The surface covered by the binder, a nanobody, lay on a DUF1064 domain-containing protein from an unclassified Nitrospira. It comprised an N-terminal strand and loop, one face of a helix, and a strand nearer the C-terminus.

Target sequence: MKTYNLKTEYNWRGDVAELLAKHRYGAKRTEGYDFRKEPDLSPKENALLKRLWKSIDLYKCDESGQLEIYEVKAKTFGVSRRSDITSSSLAAYQQALAQNIKVHSVTVTFHDNWEVSFVIEDFDATKFRVNDGGHYRRDLLSA

Starting nanobody: DVQLVESGGGLVQPGGSLRLSCAASESISSSLYMAWYRQGPGEQRELVAVIFGNEIAVYADSVKGRFTISRDNAKNMVYLLMSNLRPEDTAVYYCNRGGRDPWGQGTQVTVSS

In silico complex, binder last:
Amino acid sequence: MKTYNLKTEYNWRGDVAELLAKHRYGAKRTEGYDFRKEPDLSPKENALLKRLWKSIDLYKCDESGQLEIYEVKAKTFGVSRRSDITSSSLAAYQQALAQNIKVHSVTVTFHDNWEVSFVIEDFDATKFRVNDGGHYRRDLLSA
Amino acid sequence: DVQLVESGGGLVQPGGSLRLSCAASESISSSLYMAWYRQGPGEQRELVAVIFGNEIAVYADSVKGRFTISRDNAKNMVYLLMSNLRPEDTAVYYCNRGGRDPWGQGTQVTVSS
Repeated sequence: MKTYNLKTEYNWRGDVAELLAKHRYGAKRTEGYDFRKEPDLSPKENALLKRLWKSIDLYKCDESGQLEIYEVKAKTFGVSRRSDITSSSLAAYQQALAQNIKVHSVTVTFHDNWEVSFVIEDFDATKFRVNDGGHYRRDLLSA
Repeated sequence: DVQLVESGGGLVQPGGSLRLSCAASESISSSLYMAWYRQGPGEQRELVAVIFGNEIAVYADSVKGRFTISRDNAKNMVYLLMSNLRPEDTAVYYCNRGGRDPWGQGTQVTVSS
């Protein structure tokens, strides 16, 4: 079990958001991807995940056996309307889209009193712009 | 509506330990997070610890290393193991599902020499 300090460790929201999205959408973490545990993926889908799993947050095989991928972002209500992504993750999601793989964008919002809300939408690479740190950023304008 | 009943509080000396329990009236396996809060005299209710699934726990900075949150979904129980207790830990402790109504009556913890 991973443990965090609430105020002195800032990165826990990303880890929690990924965990919550994993459970809500019935997905799996890509960390340590093991092709032997996914016999229903096509060889092409399996090769994609073997190559790109470090840059992808979550994956799922849908009811038809087709691969779906999830990009997960955490946000604190009332604080930020932006989401950053590394160039390697953006490229990975773009490669998945080019192969007609469904890519979801999930925003997990932390409200006061630890209430959590979810917004899921299609991943749209055209909404990202390079920021000063060399990462890509988009505005999270929807409720 | 899930009812949550806290227990296990009491009077303990500084440096002592207590284990708080929270019994739920319904299954908590669908609840992705459970939390402990506390309220000291004249203070607002504050988060002590939260557990997400059985994989991630987040603690108030003042209690990390001394307090351990855990849950047993099969028994519909949430626990707070408190060790090395200090007078400033004196409060009514509440179990809750994300800080929402209704709240239980809580369980009093008093740390005094």

Numbering is sequential along each chain, without an antibody scheme. All structures were predicted, and every effect came from comparing modelled interfaces, not from measurement.

Initially, binder residues 55 to 59 in CDR2 paired backbone to backbone with target K2, Y4 and L6, while framework D61 and K64 met the adjoining loop. Binder L32, F52 and I56 covered the helix, and Y33, L47 and V50 lay against target W114. Each step modified the best design so far, termed the parent.

## Step 1: V58F

Given V58F, the model expected diminished binding. The CDR2 valine had nestled among target Y4, L6 and W12, whereas the variant could not be placed confidently. The site probably lacked room for a phenyl ring.

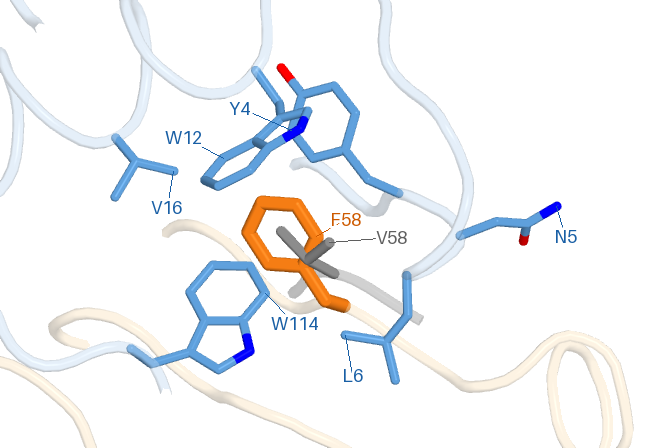
V58F near target Y4, L6 and W12, with the old side chain gray, the new one orange and target residues blue. Only one of the repeated predictions is pictured each time, with dashes for its possible hydrogen bonds; the text goes by what most predictions agree on, which may be fewer bonds.

## Step 2: L32R and E55V

The predicted effect of L32R with E55V was detrimental. Binder L32, in CDR1, had contacted target L20 and H23, while E55 had bonded to the K2 backbone and rested on L19. No reliable pose emerged, and either the added positive charge or the lost carboxylate could have been responsible.

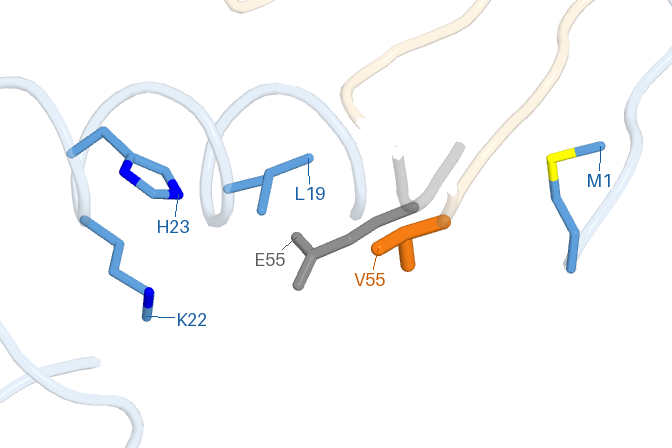
E55V with target L19, K22 and H23.

## Step 3: Y33I and G98A

Y33I with G98A likely made a better binder, and this design became the parent. In CDR1, isoleucine gave up the tyrosine's hydrogen bond to the target W114 backbone and only grazed L20, W114 and V116. In CDR3, alanine packed against W114, which glycine had merely brushed. Binder G99 gained a backbone hydrogen bond to target N113 and R100 a salt bridge to E115, although F52 lost contact with L20.

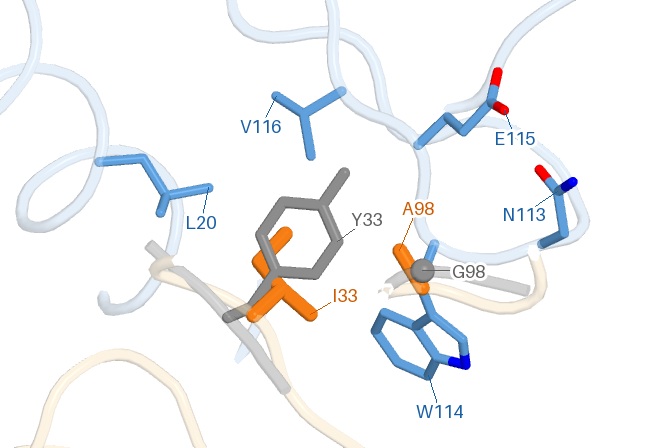
Y33I and G98A with target L20, N113, W114 and V116.

## Step 4: G99S

G99S was expected to leave the complex about as stable as before. Serine kept only a faint contact with target N113 in place of the glycine's backbone hydrogen bond, suggesting that this bond contributed little. The parent was retained.

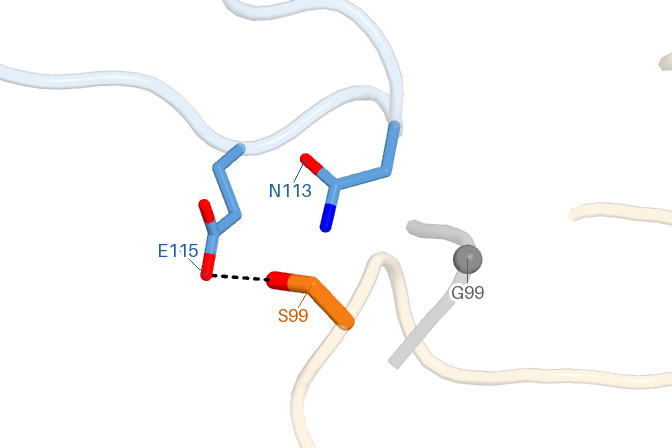
G99S with target N113 and E115.

## Step 5: A98G

Predicted binding held with the reversion A98G. Packing against target W114 faded, and the bond from binder G99 to N113 disappeared. Since this variant differed from the start only by Y33I, that substitution probably supplied most of the gain in step 3. The parent kept its alanine.

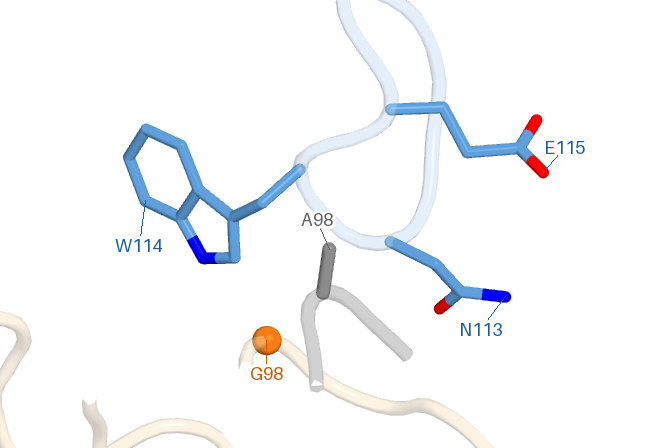
A98G with target N113, W114 and E115.

## Step 6: F52G and A98R

Given F52G and A98R, the model expected greatly diminished binding and found no dependable pose. Binder F52, in CDR2, had spanned target V16 and W114, and A98 had also met W114. Glycine may have left a cavity, or arginine may have crowded the tryptophan.

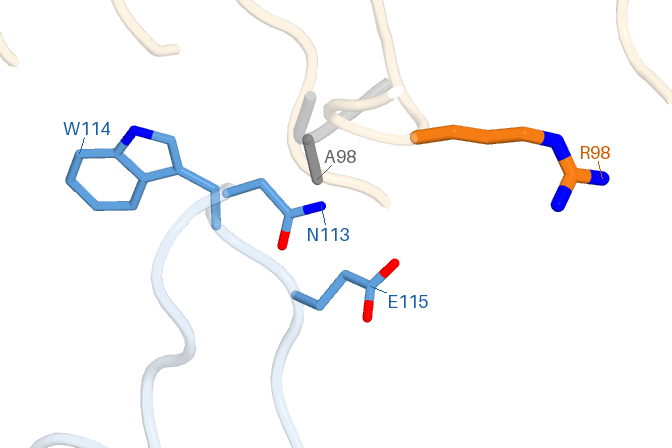
A98R, laid onto the parent's pose, with target N113, W114 and E115.

## Step 7: F52S

The computed effect of F52S on affinity was strongly detrimental, and the binder's placement was uncertain. A small polar side chain presumably could not replace the ring's hydrophobic contact with target V16 and W114. Loss of that contact could also have sufficed to explain step 6.

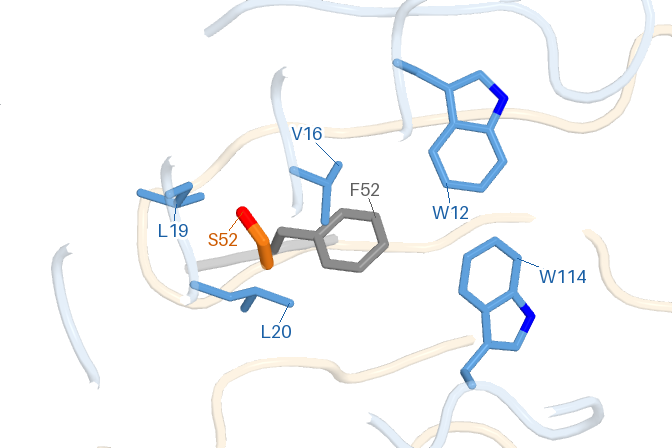
F52S, laid onto the parent's pose, with target V16, L20 and W114.

## Step 8: L32I and I56P

L32I with I56P likely made a far poorer binder, for which no trustworthy pose was obtained. Binder L32 had touched target L20 and H23, and I56 had lain across Y4, D15, V16 and L19. Proline, which restricts the backbone and lacks an amide hydrogen, may have distorted the CDR2 strand, although it was not tested alone.

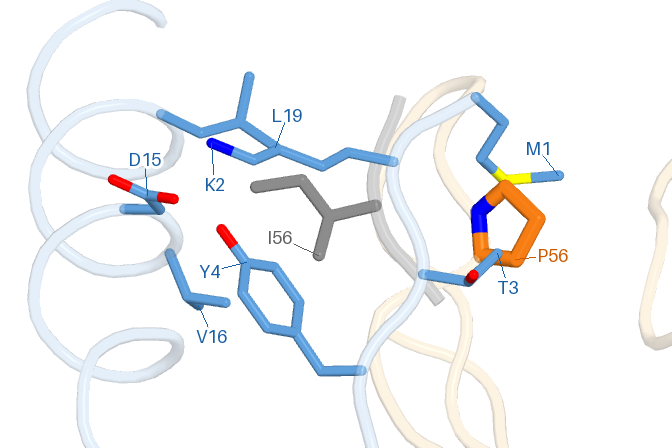
I56P, laid onto the parent's pose, with target Y4, D15, V16 and L19.

## Step 9: E55I and G99R

Together, E55I and G99R were expected to weaken the complex severely. Binder I55 preserved the contacts with target K2 and L19 but could not form the parent's salt bridge to K22. R99 found no stable partner, forfeiting the bond to N113. Binder D61 also lost a hydrogen bond to T8, and A98 its packing on W114. Both substitutions made the binder more positive, and their effects could not be separated.

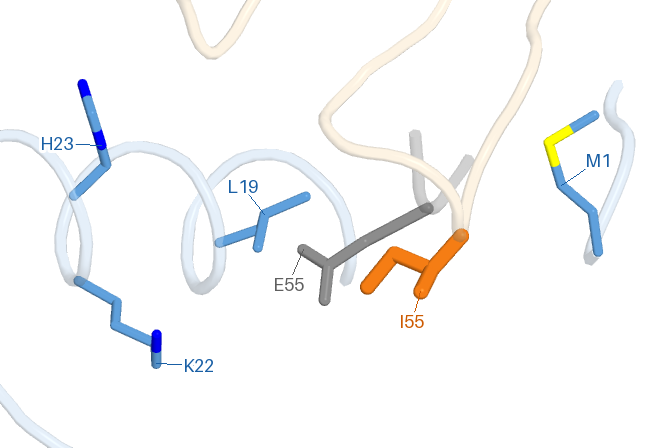
E55I with target L19, K22 and H23.

## Step 10: Y59W

Predicted binding worsened with Y59W. Tryptophan maintained the CDR2 backbone bonds to target Y4 and L6 but lost the tyrosine's packing against T3, and the CDR3 bonds to N113 and E115 also lapsed. The larger ring may have fitted poorly beside the target strand.

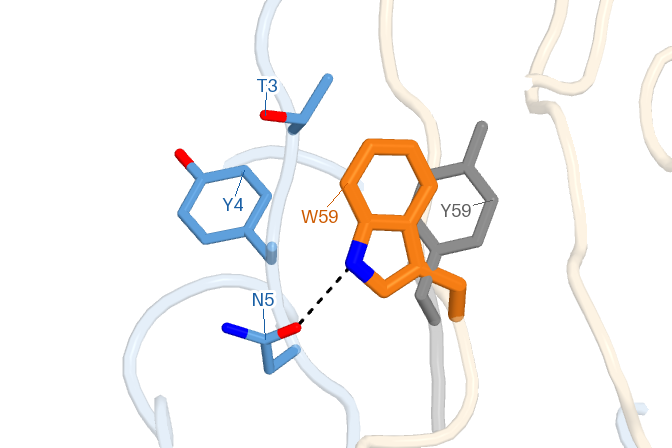
Y59W with target T3, Y4 and N5.

## Step 11: F52T and R100Y

Given F52T and R100Y, the model expected much weaker binding and could not settle on a pose. The pair removed both the ring against target V16 and W114 and the charge that paired with E115. By analogy with serine, a small polar threonine at position 52 may have been sufficient cause.

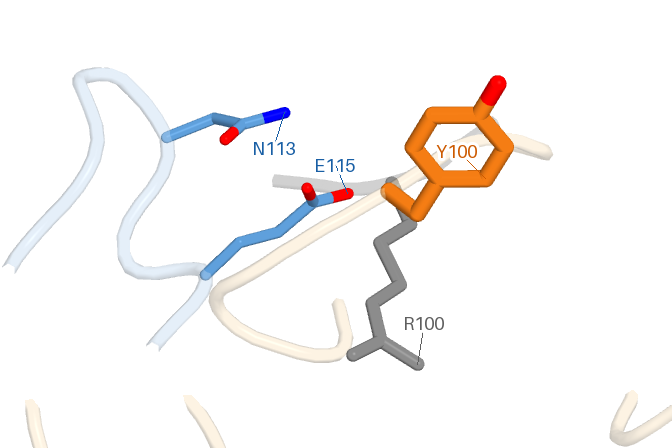
R100Y, laid onto the parent's pose, with target N113 and E115.

## Step 12: E55I and I56Y

The modelled effect of E55I with I56Y was highly detrimental. Binder Y56 retained all the isoleucine's partners and added target K2, whereas position 55 again lost its salt bridge to K22, and G99 its bond to N113. Suspicion fell on E55I, which was shared with step 9.

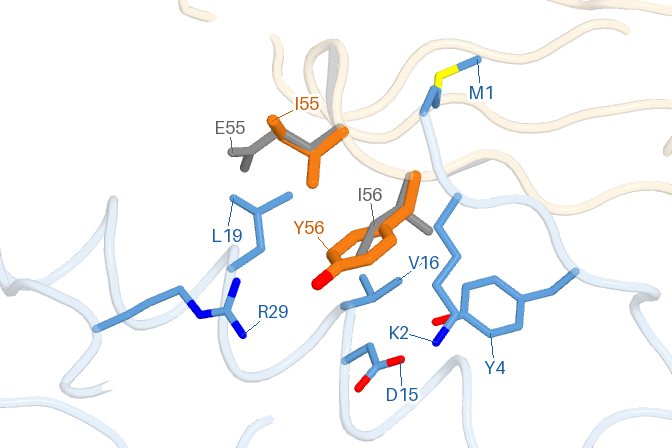
E55I and I56Y with target K2, Y4, D15, V16 and L19.

## Step 13: E55Y and Y59L

E55Y with Y59L likely produced a much poorer binder. Binder L59 reproduced the tyrosine's contacts with target T3, Y4 and L6. Y55 kept the backbone bond to K2 but exchanged L19 and the K22 salt bridge for packing against H23. Loss of the acid was again a plausible, though unisolated, cause.

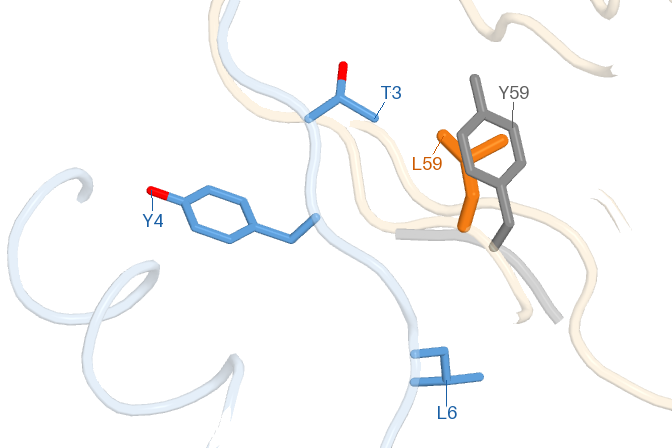
Y59L with target T3, Y4 and L6.

## Step 14: F52I

F52I was expected to strengthen the complex, and this design became the parent. Where phenylalanine had touched target V16 and W114, isoleucine engaged V16, L19 and L20, while binder I33 and V58 closed on W114. A branched aliphatic side chain apparently suited the aliphatic helix face. The gain came despite losing the E55–K22 and R100–E115 salt bridges and the G99–N113 bond (binder residues first), so none of these appeared essential.

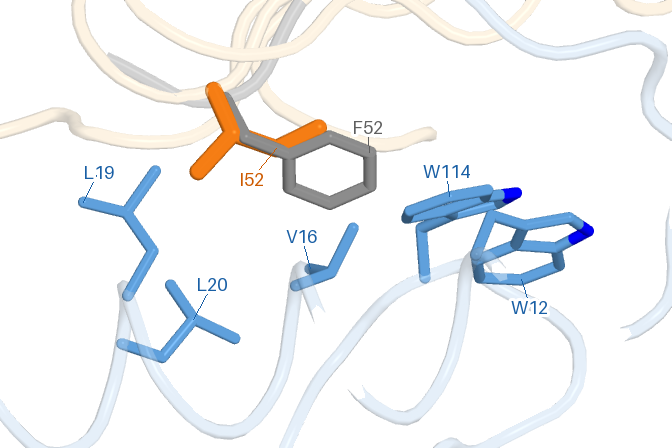
F52I with target V16, L19, L20 and W114.

## Step 15: L32E and Y59H

Predicted binding worsened with L32E and Y59H. Glutamate abandoned the leucine's contacts with target L20 and H23, although binder S31 now reached H23. Histidine kept its backbone bonds but no longer touched T3, and framework contacts with T3, N5 and L6 were lost. Either reduction in packing could have mattered.

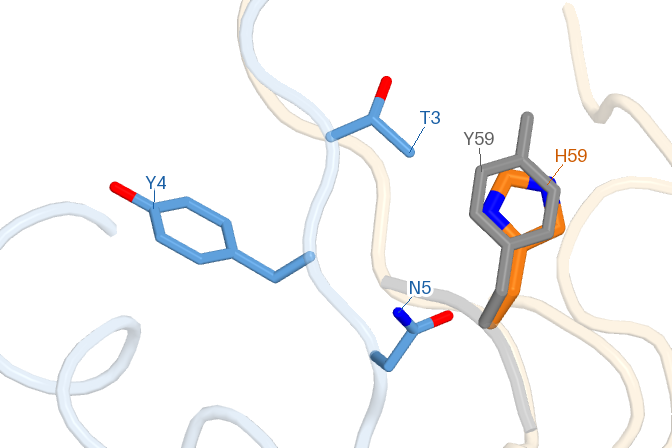
Y59H with target T3, Y4 and N5.

## Step 16: Y59V

Given Y59V, the model expected essentially unaltered binding, and the parent stood. Valine preserved both the backbone pairing and the contact with target T3. Binder A57 gained packing on the target strand as D61 and K64 lost some. An aromatic ring thus seemed unnecessary here.

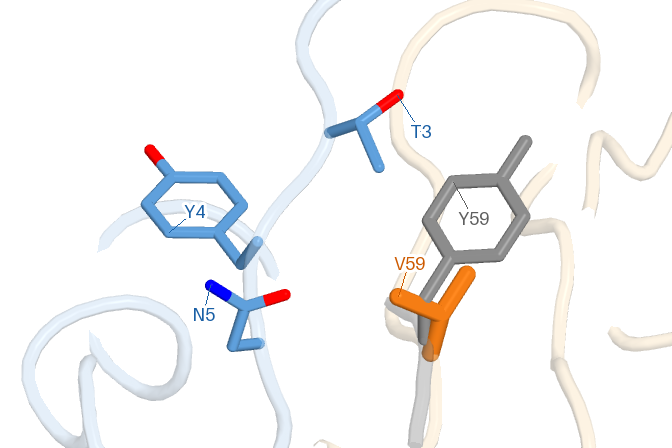
Y59V with target T3, Y4 and N5.

## Step 17: N54H

No appreciable effect on affinity was expected from N54H, which was not carried forward. Both side chains only skimmed target M1, consistent with a peripheral position in CDR2.

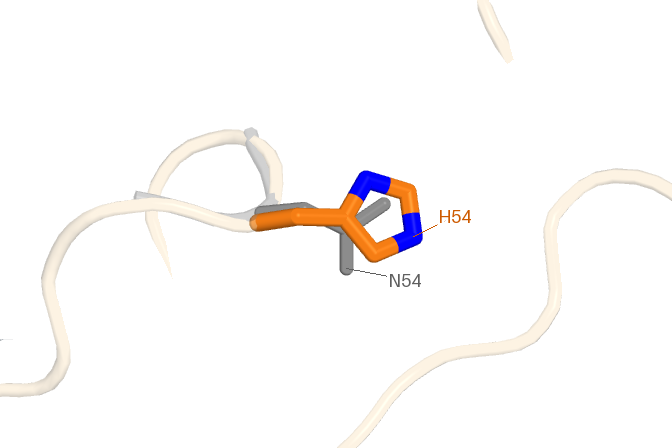
N54H, with no target residue close enough to be drawn.

## Step 18: I56Y

I56Y alone was likely on par with the parent and was not adopted. Tyrosine covered target Y4, D15, V16 and L19 and added K2, while binder K64 lost its salt bridge to E9. This tolerance further implicated E55I in step 12, although the parents differed.

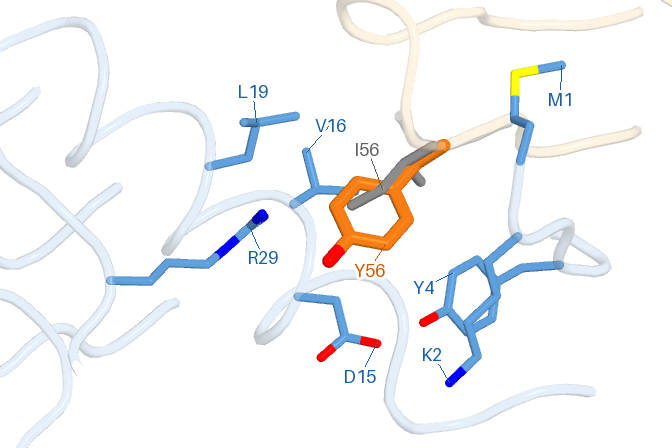
I56Y with target K2, Y4, D15, V16 and L19.

## The final design and the target's preferences

The best design, from step 14, carried Y33I, F52I and G98A. It was predicted to bind far better than the start, with moderate confidence in the interface.

Final sequence: DVQLVESGGGLVQPGGSLRLSCAASESISSSLIMAWYRQGPGEQRELVAVIIGNEIAVYADSVKGRFTISRDNAKNMVYLLMSNLRPEDTAVYYCNRAGRDPWGQGTQVTVSS

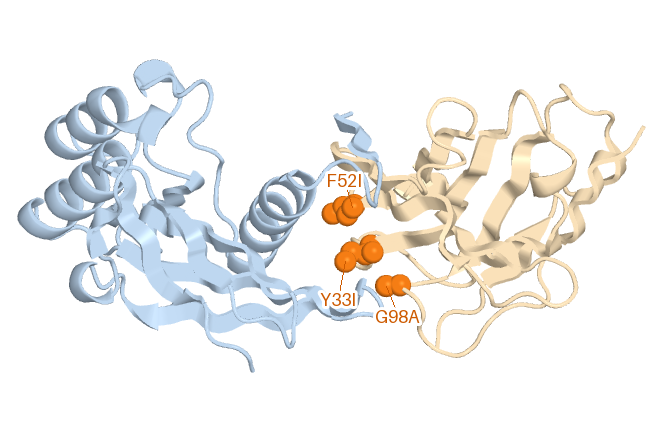
The final complex, with the target pale blue, the binder pale orange and side chains differing from the start as orange spheres.

The predictions favored a CDR2 strand paired with target K2, Y4 and L6, flanked by binder D61 and K64 at the adjoining loop. Hydrophobic packing completed the interface: isoleucine at binder position 52 against V16, L19 and L20, isoleucine at 33 against L20 and W114, and a compact valine at 58. Position 56 accepted isoleucine or tyrosine, 59 tyrosine or valine, and 98 alanine or glycine.

The predictions also supported keeping binder L32 and E55, the latter finally paired with target R29, although neither was ever replaced alone. They argued against small or polar residues at 52, phenylalanine at 58, tryptophan at 59 and, less certainly, proline at 56.